# Shaping a Nanobody Against a SpoIIAA-like Protein

The target, a SpoIIAA-like protein from Chryseolinea, possibly a single domain: MPHIYTLRQDADEILVVDYTGCNEAQMMQLATKFRELIQTRSEPVLAMAIFNDRTYVTPTFMRHAEKESGAVMPLLEKVAFVGLSTTKRIILQGYNILFGRTFQPFETQEEAIRYLVDRSQSDKKSPY

The starting binder, a 112-residue nanobody: EVQLVESGGGLVQAGGSLRLSCVASGIISDNRLMAWYRQPPGNERDWVATIVRELTESADSVKGRFTVSRDNAKNTLYLQMNSLEPEDTATYYCWDFLDEIWGQGTLVTVSS

Folding the sequences together gives this model.
């Protein structure tokens, strides 16, 4: 599978970036490419970012990704993160408050997809 | 504008300990994510440890040997390095997440 792709869930389209198997430099490039792709869309975007326990999420990557997402915030409807460590989930929520973001972490892609396509509320409980 | 100054580096024998300090010129709060990186001679900068509030995380290579902490009253970040090995030889930098500021670095040399 390519690192950036589209997932269809019924009538909804989810734009996916998969960071698994990437080093920091590759993750930085993917975050930029993902932002560029979001900018080509005419409708608000449902986005999912995928990590696993072998993906080394560094603070410099997190800062870069925050800036890239900030550049396209009006185009982002919902953003879900999958596979972040417990510590990184807590840090993410702290920085949601600091930067005014509503990015939600999940353990599984299934949970993330359910959140992304749920139109009833935007602030559903997350695992943490 | 925040400026970061590292100190405490030097020559130490293998098995020894050092404590590095990073003094910030502006106020740093508990919510501010701070990190230590290191650059071994001839290599790229590598992440070492992160602190935000009471939470810390360290790279696997230093886990159990290095401890990051801070004293907010002194605007100072610390890296306690124990059981030092020659492969820990590097220039150590502190880094501020919010403003993306690097310090000038402090050299640690661990002799065998």
């Amino acid at each position: 599978m390519p690192h950036i792709y589209t997932l269809r869930q019924d009538a909804d389209e989810i734009l996916v970036v998969d960071y698994t198997g990437c080093n920091e430099a590759q993750m930085m490039q993917l975050a930029t490419k993902f932002r560029e792709l979001i900018q080509t869309r005419s409708e608000p975007v449902l986005a999912m970012a995928i990590f696993n326990d072998r993906t080394y999420v560094t603070p410099t990557f997190m800062r870069h990704a925050e800036k890239e997402s900030g550049a396209v915030m009006p185009l982002l409807e919902k953003v879900a993160f999958v596979g972040l460590s417990t510590t990184k989930r807590i840090i993410l929520q702290g920085y949601n408050i600091l930067f005014g973001r509503t990015f939600q972490p999940f353990e599984t892609q299934e949970e993330a997809i359910r959140y992304l396509v749920d139109r009833s509320q935007s602030d559903k409980k997350s695992p943490y | 504008e925040v400026q970061l100054v590292e100190s405490g580096g030097g020559l130490v024998q293998a098995g020894g300990s050092l404590r590095l300090s990073c003094v910030a010129s502006g106020i740093i709060s508990d919510n501010r994510l701070m990190a230590w990186y290191r650059q071994p001679p001839g290599n790229e900068r590598d992440w070492v440890a992160t602190i935000v509030r009471e939470l810390t995380e360290s790279a696997d290579s230093v886990k159990g040997r290095f401890t990051v902490s801070r004293d907010n009253a002194k605007n100072t970040l610390y890296l306690q390095m124990n059981s030092l090995e020659p492969e820990d030889t590097a220039t150590y930098y502190c880094w501020d997440f919010l403003d993306e500021i690097w310090g000038q670095g402090t050299l640690v040399t661990v002799s065998s």

The site is largely helical. Target P59 and T60 lie against the nanobody's framework and loops, near a hydrophobic patch formed by M62, Y95 and F99. The binder's CDR3 reaches target R63 and K67, while CDR2 meets target K88, I90 and I91.

Numbering is sequential along each chain and follows no antibody scheme. All structures and binding effects here are computed and would need confirming by experiment.

## 1. Position 97

According to the structural model, F to Y at position 97, in CDR3, leaves binding about the same. Both rings rest against target M62, R63, Y95 and F99, and the backbone hydrogen bond to R63 persists. The added hydroxyl finds no partner, and the starting design remains the running best.

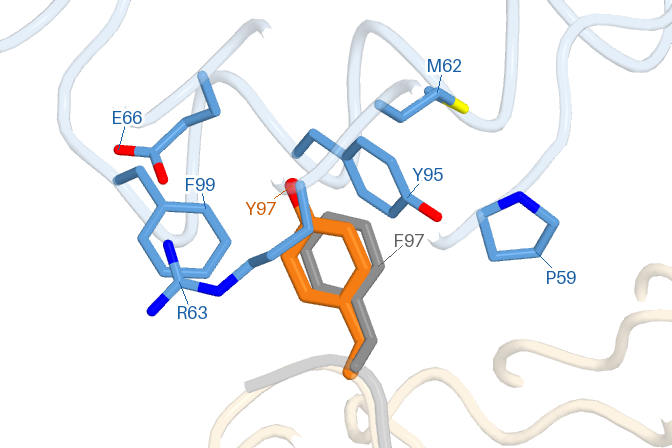
F to Y at position 97 near target M62, R63, Y95 and F99, with the old side chain gray, the new one orange and target residues blue. Each close-up shows one of several predicted models, with close polar atoms joined by dashes; the discussion ignores those that don't recur across predictions.

## 2. Position 97

For F to V at position 97, the prediction is a large regression from the running best. The variant has no reliable pose. Valine is probably too short to cover the target patch that either aromatic ring spans, so F97 stays.

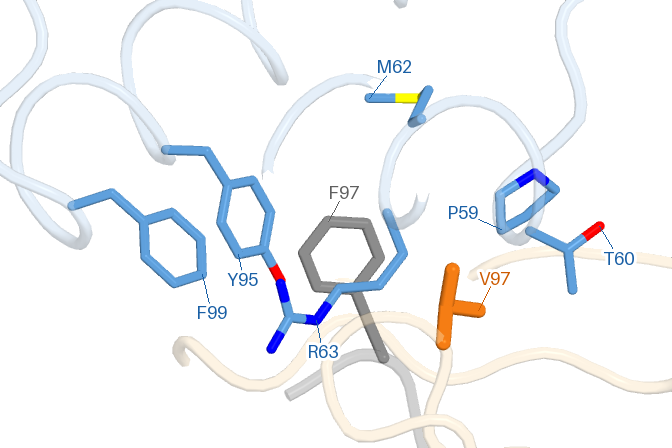
F to V at position 97, overlaid on the earlier pose, near target M62, R63, Y95 and F99.

## 3. Position 33

With L to I at position 33, in CDR1, predicted binding deteriorates sharply. Leucine sits against target P59, whereas the isoleucine variant cannot be placed with confidence. The two are equal in size, so branching next to the backbone may be the difficulty. Leucine is retained.

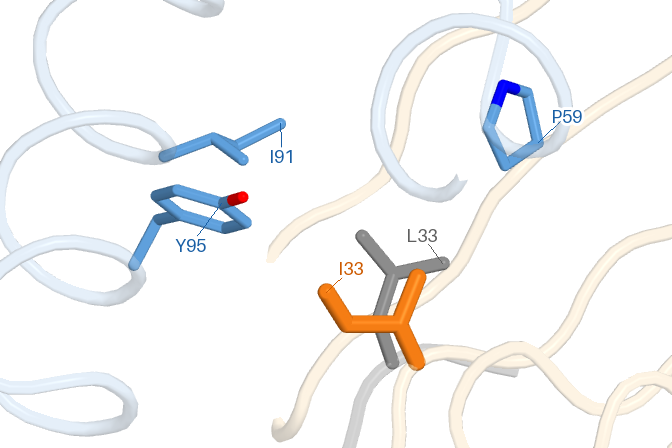
L to I at position 33, near target P59, I91 and Y95.

## 4. Positions 97 and 98

In the model, F to L at position 97 together with L to E at position 98 greatly decreases binding. No dependable complex emerges. The pair removes the ring from the hydrophobic patch and adds a charge where the binder's backbone bonds to target R63. Either change could be responsible, and neither is kept.

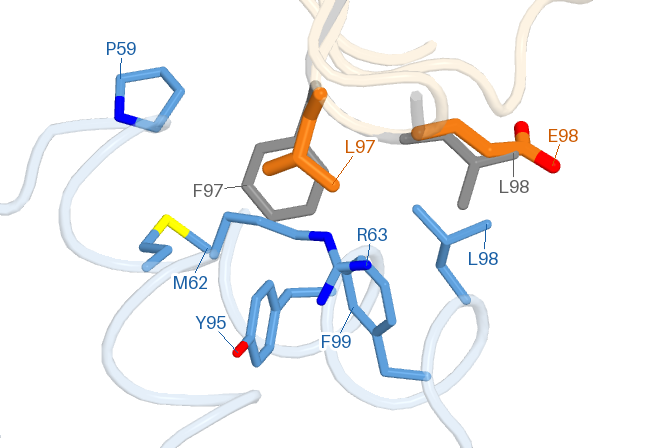
F to L at position 97 and L to E at position 98, near target M62, R63, Y95 and F99.

## 5. Positions 32 and 35

R to I at position 32 with A to W at position 35, both in CDR1, is a large predicted step back, and is dropped. Binder R32 has no lasting target contact, and A35 only grazes target P59. Tryptophan may crowd that proline, but with an uncertain pose and two mutations, the cause stays open.

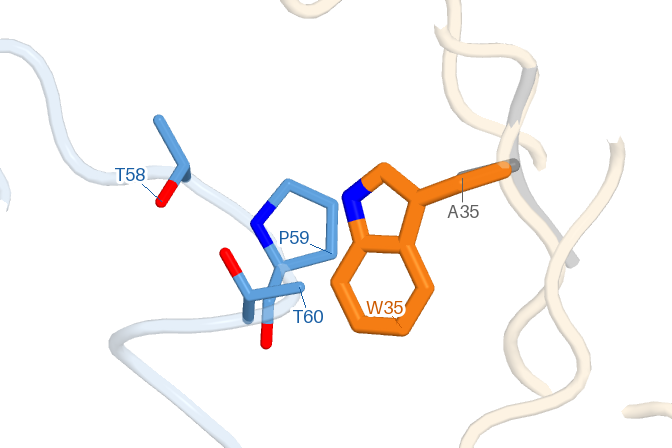
A to W at position 35, overlaid on the earlier pose, near target T58, P59 and T60.

## 6. Position 100

With E to H at position 100, in CDR3, computed binding falls far below the running best. Glutamate lies against target R63 and forms a salt bridge with K67. Histidine carries no negative charge to pair with these basic residues, which may explain why the variant finds no settled pose. E100 stays.

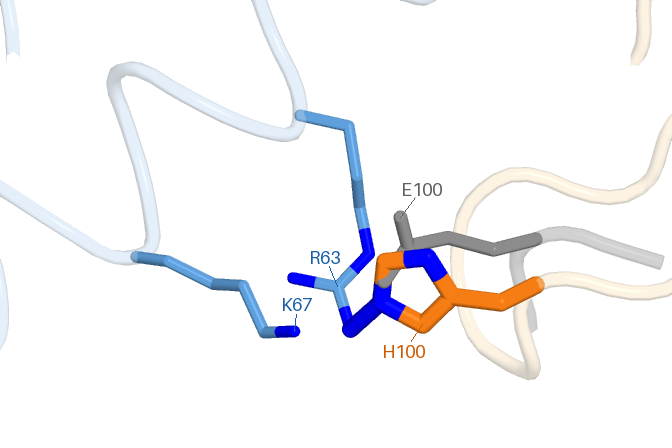
E to H at position 100, near target R63 and K67.

## 7. Position 98

According to the model, L to R at position 98 leaves binding essentially unaffected. This CDR3 residue bonds to target R63 through its backbone, which arginine does equally well, probably explaining the tolerance. Elsewhere, binder V52 loses contact with target I91. The running best is unchanged.

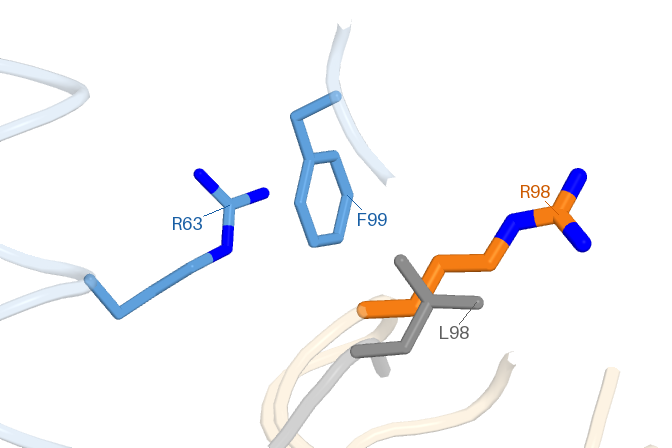
L to R at position 98, near target R63 and F99.

## 8. Position 57

For E to K at position 57, in CDR2, the prediction is a severe regression. Glutamate makes a salt bridge with target K88, and lysine would turn that attraction into repulsion. This is a plausible cause, although the variant has no trustworthy pose to inspect. It is discarded.

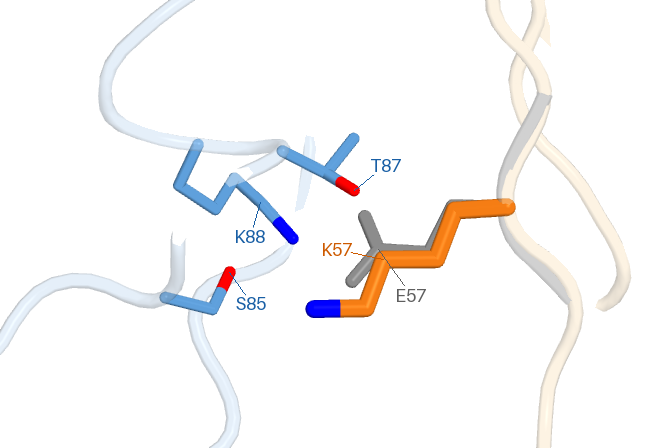
E to K at position 57, overlaid on the earlier pose, near target S85, T87 and K88.

## 9. Position 100

With E to Y at position 100, modelled binding deteriorates greatly. Like histidine, tyrosine gives up the negative charge facing target R63 and K67, and the binder's placement again becomes uncertain. A ring seems to be no substitute for the carboxylate, so glutamate remains.

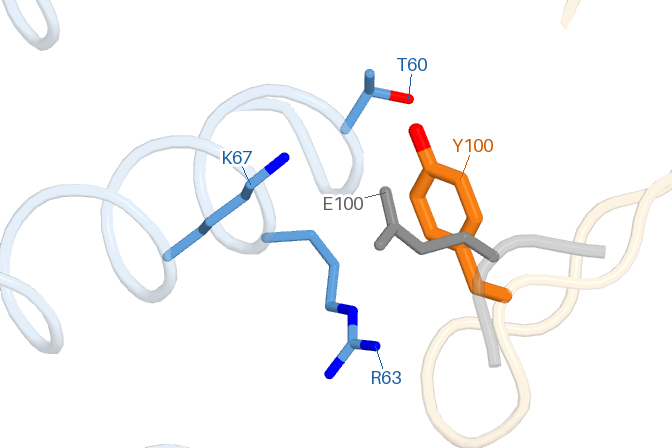
E to Y at position 100, near target T60, R63 and K67.

## 10. Position 31

The model finds that N to Q at position 31, in CDR1, makes little difference to binding. Neither amide holds a steady contact with the target, so the extra length presumably has nothing to act on. The starting design is still the running best.

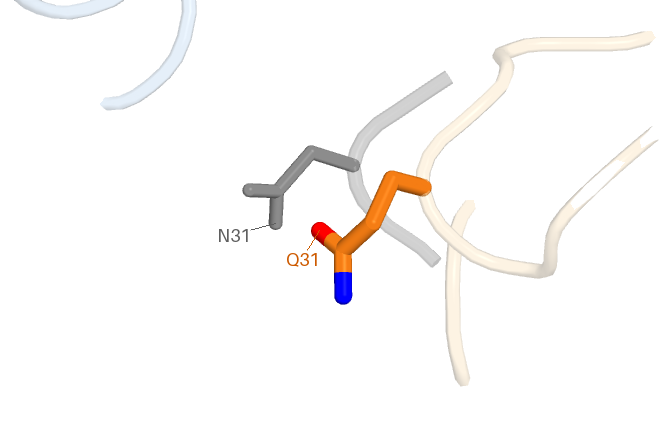
N to Q at position 31, with no target residue close enough to be drawn.

## 11. Positions 53 and 97

R to L at position 53, in CDR2, combined with F to Y at position 97 is a predicted improvement on the running best. Y97 keeps the contacts of phenylalanine and adds a hydrogen bond to the backbone of target M62. Binder D60 also gains a backbone hydrogen bond to target Y56.

Tyrosine alone was neutral in variant 1, which suggests that L53 matters, by itself or in combination. Yet position 53 has no steady target contact before or after, so the contacts do not explain its role. Both mutations are carried forward.

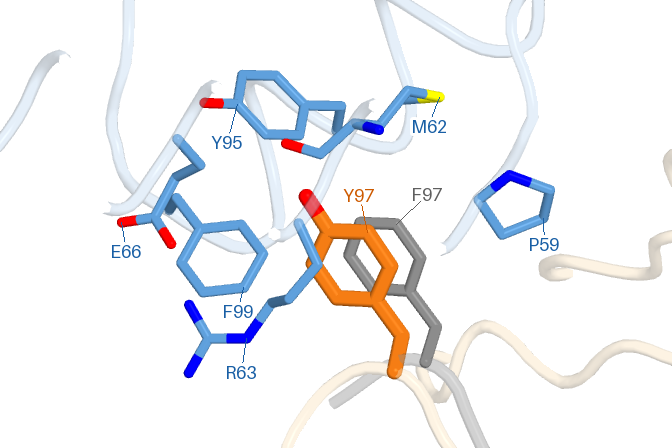
F to Y at position 97, near target M62, R63, E66, Y95 and F99.

## 12. Position 57

With E to D at position 57, predicted binding improves over the running best. Aspartate keeps the salt bridge to target K88 and the packing on T87, adds a hydrogen bond to T87, and now packs against I91 instead of K88. Nearby, binder V52 reaches target G94 and binder L53 reaches target I97.

The shorter side chain may let CDR2 settle closer while preserving the charge that lysine reversed. D57 joins the running best.

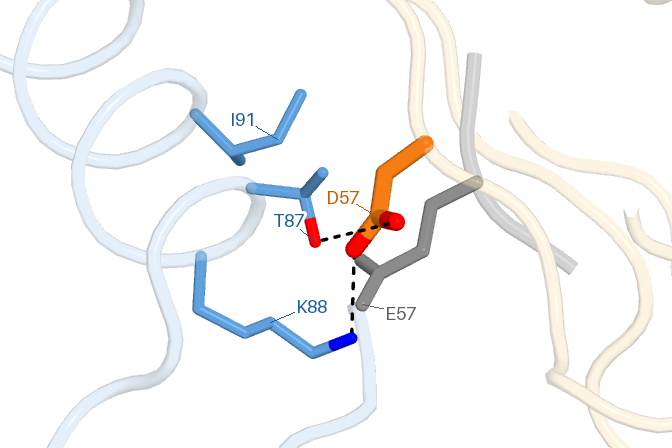
E to D at position 57, near target T87, K88 and I91.

## 13. Position 95

According to the model, W to I at position 95, in CDR3, decreases binding drastically. The broad tryptophan ring touches target P59, T60 and R63 together. Isoleucine probably cannot fill that space, and no credible pose is found. Binder W95 stays.

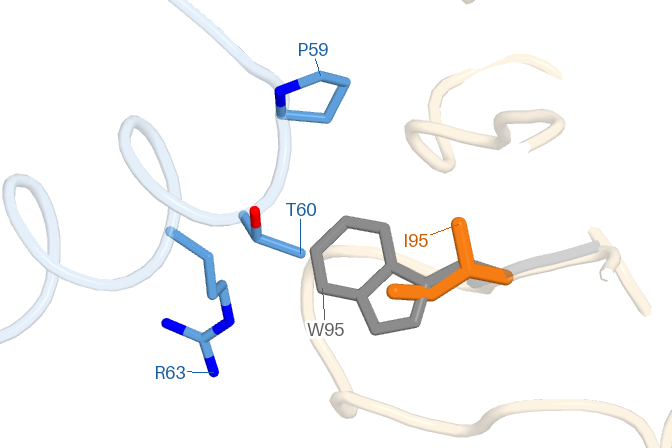
W to I at position 95, overlaid on the earlier pose, near target P59, T60 and R63.

## 14. Positions 57 and 97

D to R at position 57 with Y to L at position 97 is a large computed regression, leaving the pose unresolved. Arginine puts a positive charge opposite target K88. Leucine removes both the ring and the hydroxyl of Y97, which in the running best also packs against and hydrogen bonds to target E66. Both changes echo earlier losses, but their effects cannot be separated here, and neither is kept.

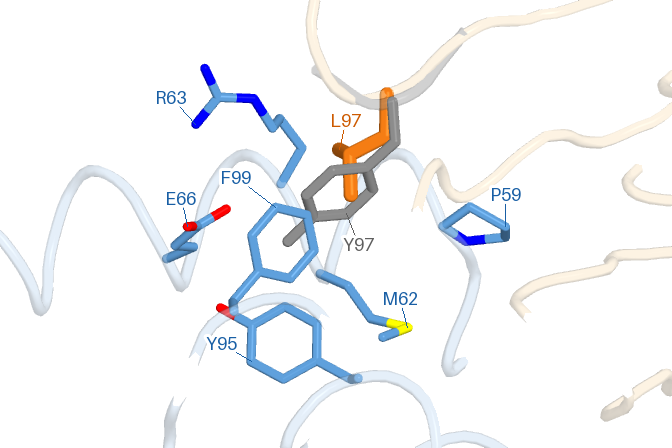
Y to L at position 97, overlaid on the earlier pose, near target M62, R63, E66, Y95 and F99.

## 15. Position 100

With E to D at position 100, predicted binding deteriorates. In the running best, glutamate forms salt bridges with both target R63 and K67, while aspartate reaches only R63. Binder A35 and T50 also lose contact with target P59, and Y97 trades its hydrogen bond to the target M62 backbone for one to target Y95.

Keeping the charge appears to soften the loss compared with histidine or tyrosine, but length seems to matter too. The shortening that suits position 57 does not suit this one, and E100 stays.

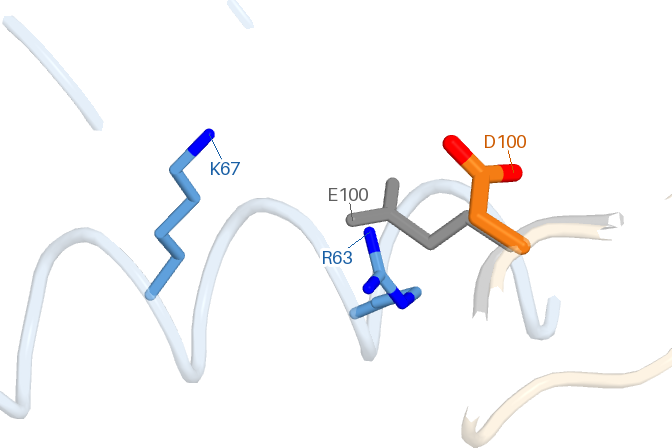
E to D at position 100, near target R63 and K67.

## 16. Position 33

In the model, L to F at position 33 increases binding. Leucine touches only target P59, while phenylalanine also reaches M62, Y95 and F99, sharing that patch with binder Y97. Binder R32 gains contact with target L98, though Y97 loses its hydrogen bond to the target M62 backbone.

The wider hydrophobic contact probably outweighs that loss. Unlike isoleucine, phenylalanine adds reach without branching beside the backbone. F33 is kept.

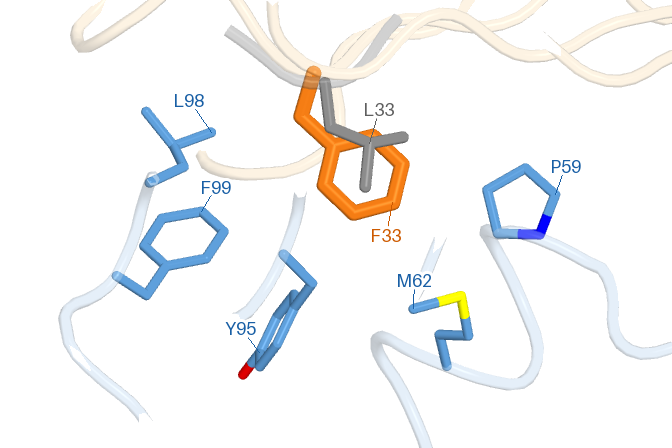
L to F at position 33, near target P59, M62, Y95, L98 and F99.

## The final design

Variant 16 is the best overall, carrying L to F at position 33, R to L at position 53, E to D at position 57 and F to Y at position 97. Its interface is modelled with confidence, and its predicted binding is far better than that of the start.

The final sequence: EVQLVESGGGLVQAGGSLRLSCVASGIISDNRFMAWYRQPPGNERDWVATIVLELTDSADSVKGRFTVSRDNAKNTLYLQMNSLEPEDTATYYCWDYLDEIWGQGTLVTVSS

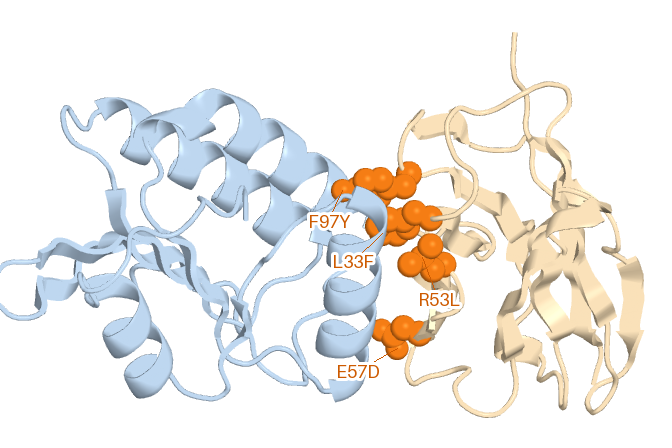
The final complex, with the target pale blue, the binder pale orange and side chains that differ from the start as orange spheres.

## What this target wants

The predictions favor aromatic side chains at the centre of the interface. Binder F33 and Y97 cover target M62, Y95 and F99, with phenylalanine also workable at position 97, while binder W95 spans target P59, T60 and R63. Framework Y37, W47 and W102 support the region around target P59 and T60, and CDR2 residues V52, L53 and L55 cover the surface from target I90 to L98. None of these six is tested by a single mutation.

They also favor two acids of different lengths: a short aspartate at binder position 57 for target T87 and K88, and a longer glutamate at position 100 for target R63 and K67. Binder positions 31 and 98 each tolerate the one substitution tried alone.

The changes to avoid, on these predictions, are smaller aliphatic residues at binder positions 95 and 97, isoleucine at 33, a positive charge at 57, and shortening or neutralizing the acid at 100.